# A nanobody meets a DUF2188 protein

The target is a DUF2188 domain-containing protein from the Rhizobiaceae, and the sequence used here may be just one domain of it. The binding site spans a strand, its neighbouring loops and a helix, and mixes acidic and aromatic side chains. All structures and outcomes here are computed predictions, and none comes from an experiment.

Target sequence: MQTQECLQLHFDVRSGRALLTYGDREYLLPEVYSTKEKAQTAAQHFAWEELGWKHRALDIRGASDVPVWLR

Starting nanobody: EVQLVESGGGLVQPGGSLRLSCAASGFSFEYYIMSWVRQAPGKGLEWVATISSSGGTTDYVDSVQGRFTISRDNAKKSLYLQMNSLRAEDTAVYYCARTSAYDISTGRYEEKRGQGTLVTVSS

This is the structural model for those sequences.
Amino acid sequence: MQTQECLQLHFDVRSGRALLTYGDREYLLPEVYSTKEKAQTAAQHFAWEELGWKHRALDIRGASDVPVWLR
Amino acid sequence: EVQLVESGGGLVQPGGSLRLSCAASGFSFEYYIMSWVRQAPGKGLEWVATISSSGGTTDYVDSVQGRFTISRDNAKKSLYLQMNSLRAEDTAVYYCARTSAYDISTGRYEEKRGQGTLVTVSS
């Protein structure tokens, strides 16, 4: 059982679109990404900037440290 | 703190040119799509142009296609709009805009805009 919500990214290789889920929230990322890795990086920056991850203590030092799980 | 500061507006005659700039700070500029939107006197906001995070893809409203060029410099965290062949109907306050992801659960997204810069095209 998770004690906190995790970030999950669903990447559609055909369309290049990416859906990020976080708790009850679902976010459609705004670009078409050529690879899942680019979509994952975009999701990390979105969470860092807009979902409060830049204010977390401990091991999150920058956007690239934000744990986004590719599904 | 997210800040977007537009500049470069002014008074210009029809057929003239202006170059607008937007200085961005307080966020990962290079990972966001950016847009120019404008508001003519007494009117609502109108989307003008959008540029991908890398700068490789652009799109324009039909009325400015071929006359306006959106560009960005990610190293300088800056967004630009080159406006050529200006017309009276281009008169508006122009805003630099950062568009966030669409929150499907609430049906909302948030757009951050600067204070705007006024462009007046008049004889």

Numbering is sequential along each chain and follows no antibody scheme. Of the nanobody's binding loops, CDR1 starts against the target helix at His45 and Glu49, and CDR2 meets target Glu31. CDR3 runs along the target strand from Glu26 to Leu28 and also reaches the helix. Each mutant is built on the best design so far.

## CDR3, between strand and helix

The mutant carrying S53H, A101F and D103W is predicted to bind far worse than the starting design, and is dropped. Originally, binder Ser53 hydrogen-bonds to target Glu31, Ala101 nestles against target Leu29 and Phe46, and Asp103 forms a salt bridge with target Arg25. The mutant cannot be placed reliably on the target. Its larger rings may crowd the interface, but no single substitution can be blamed.

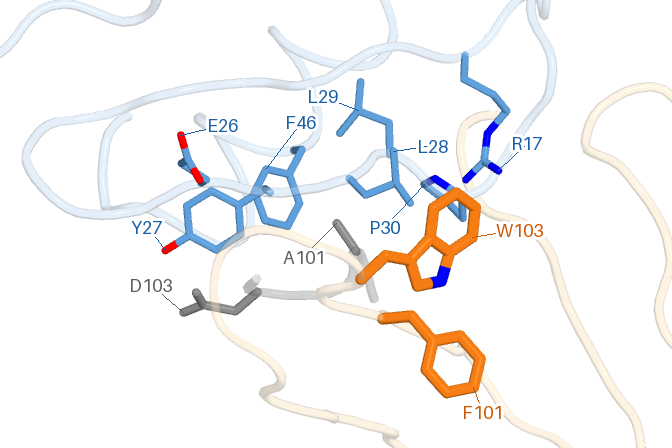
A101F and D103W overlaid on the earlier pose near target Tyr27, Leu29 and Phe46, with old side chains gray, new ones orange and target residues blue. Here and below, any dashes link polar atoms that lie close in one sampled model; the discussion ignores those that don't recur across predictions.

Against the starting design, S53N, S100R and Y102L lose heavily on predicted binding and are also dropped. The binder's serines donated or accepted hydrogen bonds at target Glu31 and Glu50, while its Tyr102 paired backbone to backbone with target Leu28. Again no trustworthy pose emerges. Arginine might seem a good partner for glutamate, but it may be too long for a space that serine fills.

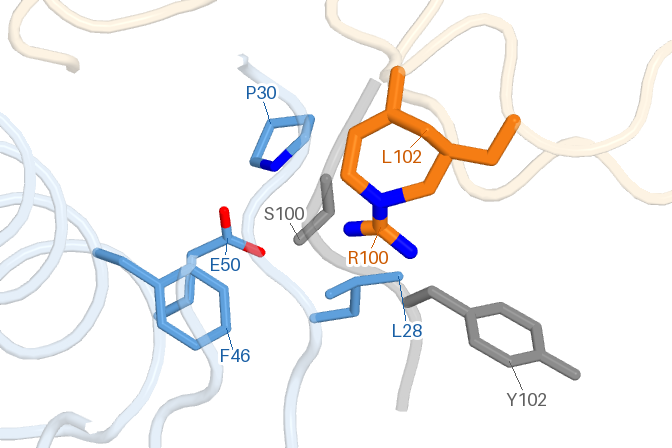
S100R and Y102L overlaid on the earlier pose, with target Leu28, Pro30, Phe46 and Glu50.

In a word, the prediction for S54D with E110V is "better", and both are carried forward. Binder position 54, in CDR2, has no stable contact before or after. Glu110 in CDR3 had none either, but Val110 rests against target Tyr27, Phe46 and Glu50. Binder Ser100 and Ala101 also gain packing on those rings, while CDR1 gives up some contacts with target His45 and Glu50. Covering an aromatic patch with a nonpolar side chain is a plausible explanation, though valine is not tested alone.

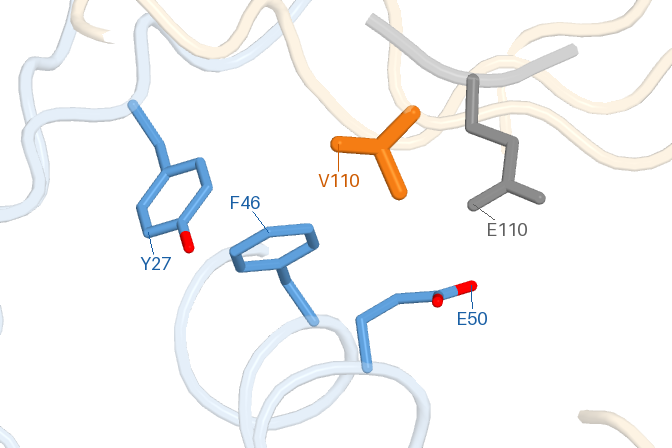
E110V with target Tyr27, Phe46 and Glu50.

Next come R98Y and Y102P: predicted affinity falls sharply, and neither is kept. Binder Arg98 made a salt bridge with target Glu50, and Tyr102 bonded to the backbone of target Leu28. With no dependable pose for the mutant, chemistry suggests two possible causes: tyrosine lacks arginine's charge, and proline lacks the backbone NH used in strand pairing.

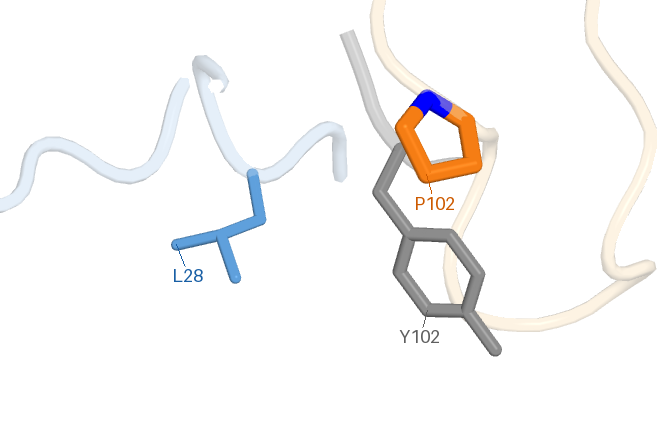
Y102P with target Leu28.

## CDR1 and the target helix

The nanobody carrying Y32F outperforms the best design so far in predicted binding, and the substitution stays. In the design it replaces, binder Tyr32 leans on target His45 and hydrogen-bonds to its backbone. Phe32 lies against target His45 and Glu49, and binder Phe27 picks up contact with that glutamate. Only a hydroxyl has been removed, so perhaps its hydrogen bond did not repay the cost of taking it out of water.

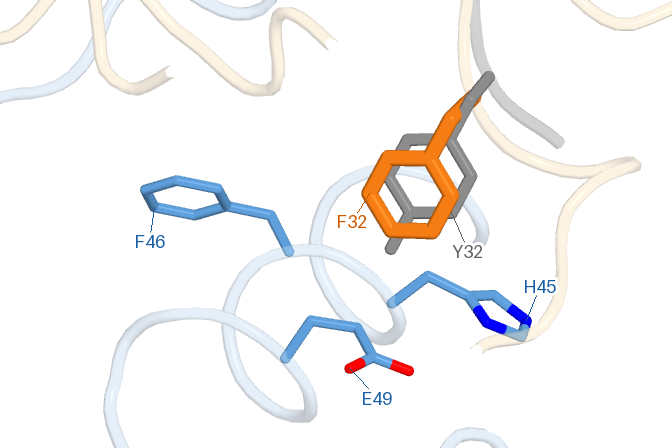
Y32F with target His45, Phe46 and Glu49.

Against the best design so far, F32Y, D54S and R108E are expected to lose on binding, so they are set aside. Binder Tyr32 regains its bond to the backbone of target His45 but loses phenylalanine's packing, and Ser100 no longer packs against target Glu50. Binder positions 54 and 108 make no lasting contact either way. The result fits a preference for Phe32, although the charge changes could contribute.

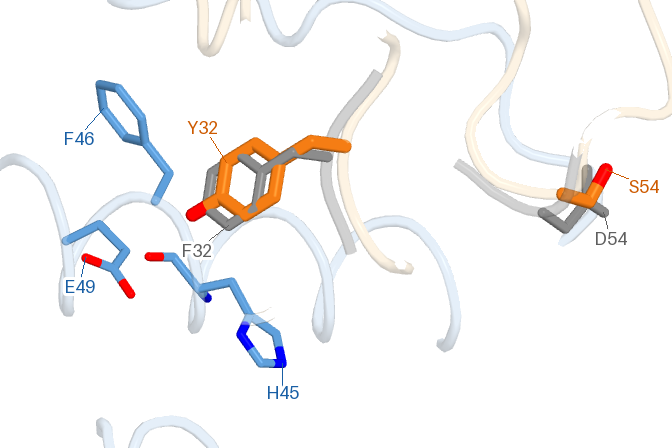
F32Y and D54S, with target His45, Phe46 and Glu49.

## Along the strand and around the helix

Summed up in a word, the computed effect of Y102F is neutral, and tyrosine stays. Both versions of this CDR3 residue make the same backbone hydrogen bond with target Leu28. That bond does not involve the side-chain hydroxyl, which appears dispensable.

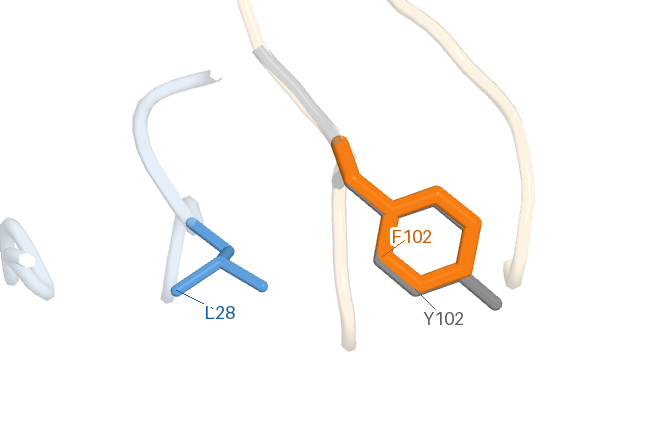
Y102F with target Leu28.

With S28T, predicted affinity is about unchanged, so serine remains. In CDR1, Ser28 by now only grazes target His45 and Glu49. Thr28 hydrogen-bonds to both and packs against the histidine, while binder Phe32 gains contact with target Phe46. These added contacts bring no clear benefit, a reminder that a busier interface need not be a better one.

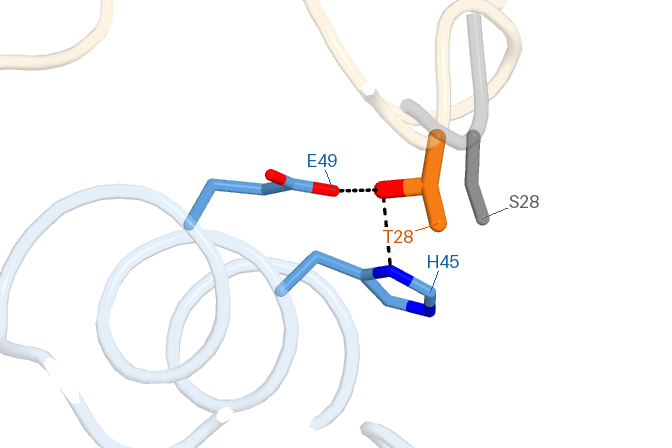
S28T with target His45 and Glu49.

The mutant carrying D103F and S105W falls far short of the best design so far in modelled binding and is discarded. In CDR3, Asp103 lay against target Tyr27, and Ser105 skimmed target Asp24, Arg25 and Glu26. The mutant has no convincing bound position. Large aromatic groups may fit poorly along this charged stretch.

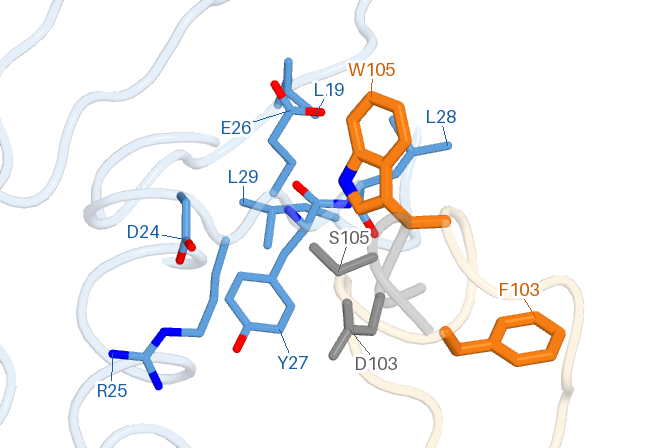
D103F and S105W overlaid on the earlier pose, with target Leu19 and Asp24 through Leu29.

Against the best design so far, G26L is a predicted tie and is not adopted. Glycine and leucine at this CDR1 position both just brush target Glu49 and Lys54. At the rim of the interface, the added side chain seems to find little to hold.

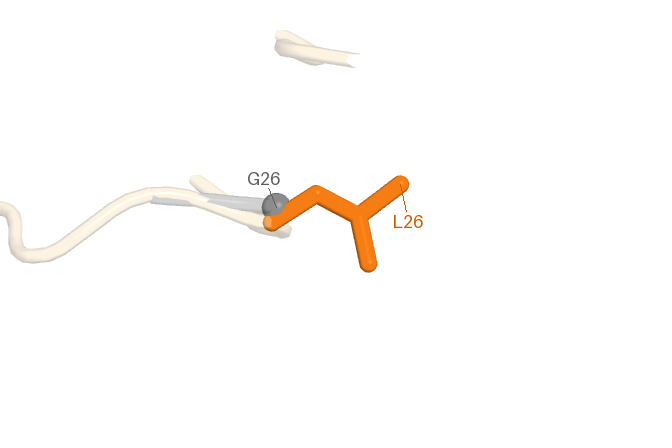
G26L, with no target residue near enough to be drawn.

## Facing the target's glutamates

The short verdict on R98T with S100G is "far worse" for predicted binding, and both are rejected. Binder Arg98 formed salt bridges with target Glu49 and Glu50, whereas Thr98 has no stable contact. Binder Ser100 fitted against target Phe46 and Glu50 and hydrogen-bonded to the latter, whereas Gly100 merely grazes target Pro30. Binder Phe32 and Val110 lose some packing too, though Ser28 gains contacts. Together, the substitutions appear to undo much of CDR3's hold on the helix.

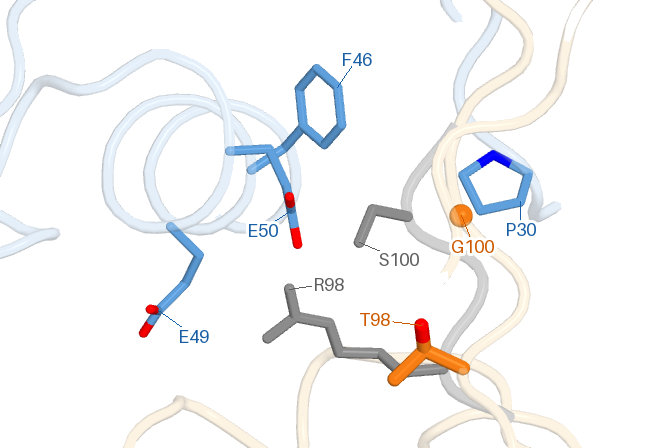
R98T and S100G with target Pro30, Phe46, Glu49 and Glu50.

Next is S53K: predicted affinity worsens, and serine is retained. In CDR2, Ser53 hydrogen-bonds to target Glu31 through both its backbone and its side chain. Lys53 trades those bonds for a salt bridge to the same residue. A flexible charge pair is apparently a poor replacement for serine's close fit.

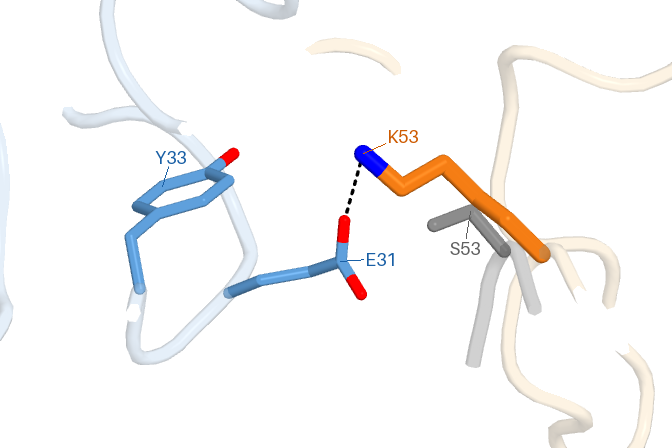
S53K with target Glu31 and Tyr33.

The nanobody carrying F27D, S100R and S105F is predicted to underperform the best design so far by a wide margin, and goes no further. Binder Phe27 rested on target Glu49, while Asp27 hydrogen-bonds to target Trp48 but puts a negative charge beside that glutamate. Binder Arg100 loses serine's contacts with target Phe46 and Glu50, and position 105 stays in only glancing contact. Charge repulsion and the loss of Ser100 are both plausible causes.

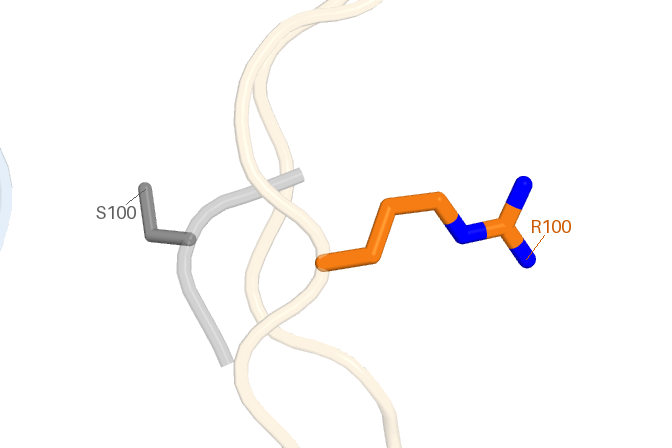
S100R with the earlier binder overlaid on the new pose and no target residue near enough to be drawn.

## The strand and its adjoining loop

In a word, I33L, T99I and S105N come out better in predicted binding, and all three are carried forward. In CDR1, Leu33 sits against target Pro30 and Glu31 as isoleucine did. In CDR3, Ile99 hardly reaches target Pro30, much like threonine. Binder Asn105 turns a glancing contact into a hydrogen bond with the backbone of target Glu26, while Phe27 loses its packing on target Glu49. The new bond may help, but its effect cannot be separated from the other changes.

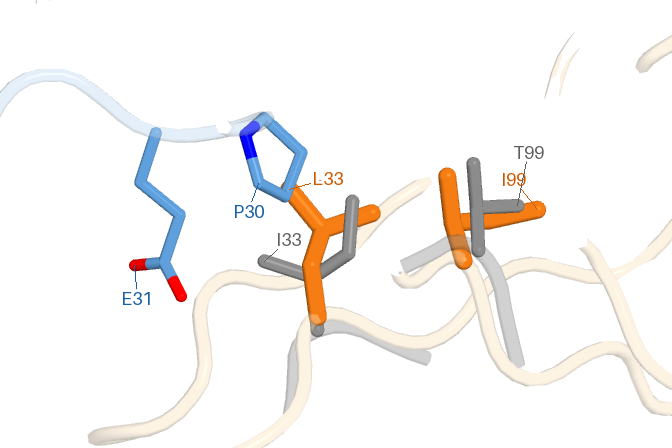
I33L and T99I with target Pro30 and Glu31.

Against the best design so far, R98H, Y102F and I104A lose on computed binding and are left behind. Binder Phe102 and Ala104 preserve the backbone bonds to target Leu28 and Glu26. His98, shorter than arginine and mostly uncharged, loses the salt bridges to target Glu49 and Glu50, and binder Ser100 also lets go of the latter. Since Y102F was neutral alone and Ala104 keeps its contacts, R98H is the leading suspect.

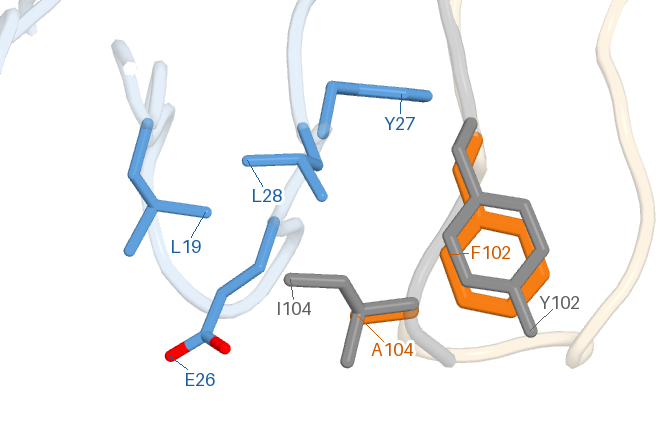
I104A and Y102F with target Leu19, Glu26, Tyr27 and Leu28.

## The helix and the aromatic patch

With F32Y and V110S, predicted affinity drops, and neither is kept. Binder Tyr32 and Ser110 each hydrogen-bond to target Glu50. In exchange, position 32 loses its packing on target His45, and position 110 loses its packing on target Tyr27, Phe46 and Glu50. Binder Arg98 also loses its salt bridge to target Glu49. The hydroxyls seem unable to make up for those losses.

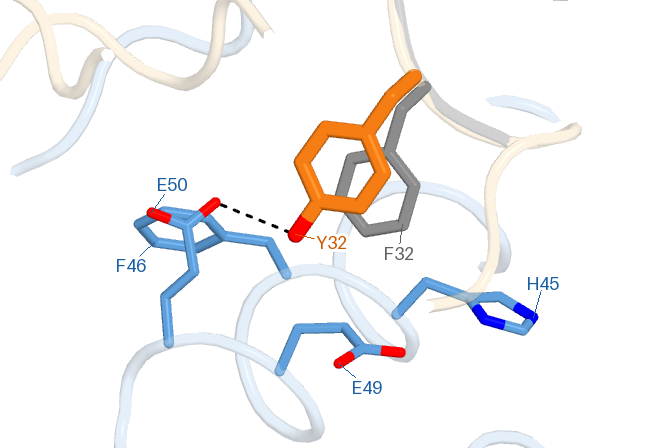
F32Y with target His45, Phe46, Glu49 and Glu50.

## The whole interface

The best design overall carries Y32F, I33L, S54D, T99I, S105N and E110V. It is predicted to bind far better than the starting nanobody, and its interface is modelled with confidence.

Final sequence: EVQLVESGGGLVQPGGSLRLSCAASGFSFEYFLMSWVRQAPGKGLEWVATISSDGGTTDYVDSVQGRFTISRDNAKKSLYLQMNSLRAEDTAVYYCARISAYDINTGRYVEKRGQGTLVTVSS

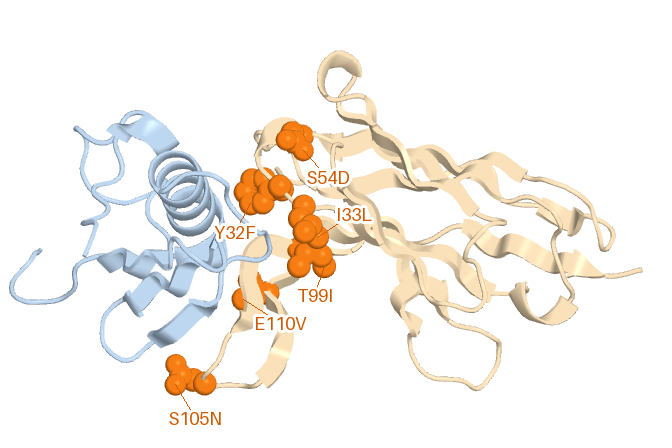
The final complex, with the target pale blue, the binder pale orange and side chains that differ from the start as orange spheres.

At the target helix, the predictions favor an arginine at binder position 98 to pair with target Glu49 and Glu50, and a small, polar serine at 100. Every mutant replacing either fares worse, though always with other substitutions present. Around them, the predictions favor nonpolar packing: binder Phe32 over tyrosine against target His45, and probably Val110 against target Tyr27 and Phe46.

Along the target strand, binder positions 102 and 104 bond through their backbones, and 102 accepts tyrosine or phenylalanine. The favored design keeps the nearby binder side chains modest, with Ala101, Asp103 and Asn105. At target Pro30 and Glu31, it offers an aliphatic side chain at 33 and a hydrogen-bonding serine at 53.

The predictions argue against lysine at binder position 53. More tentatively, since these come only in combinations, they argue against large rings at 101, 103 and 105, arginine at 100, proline at 102 and an acidic residue at 27.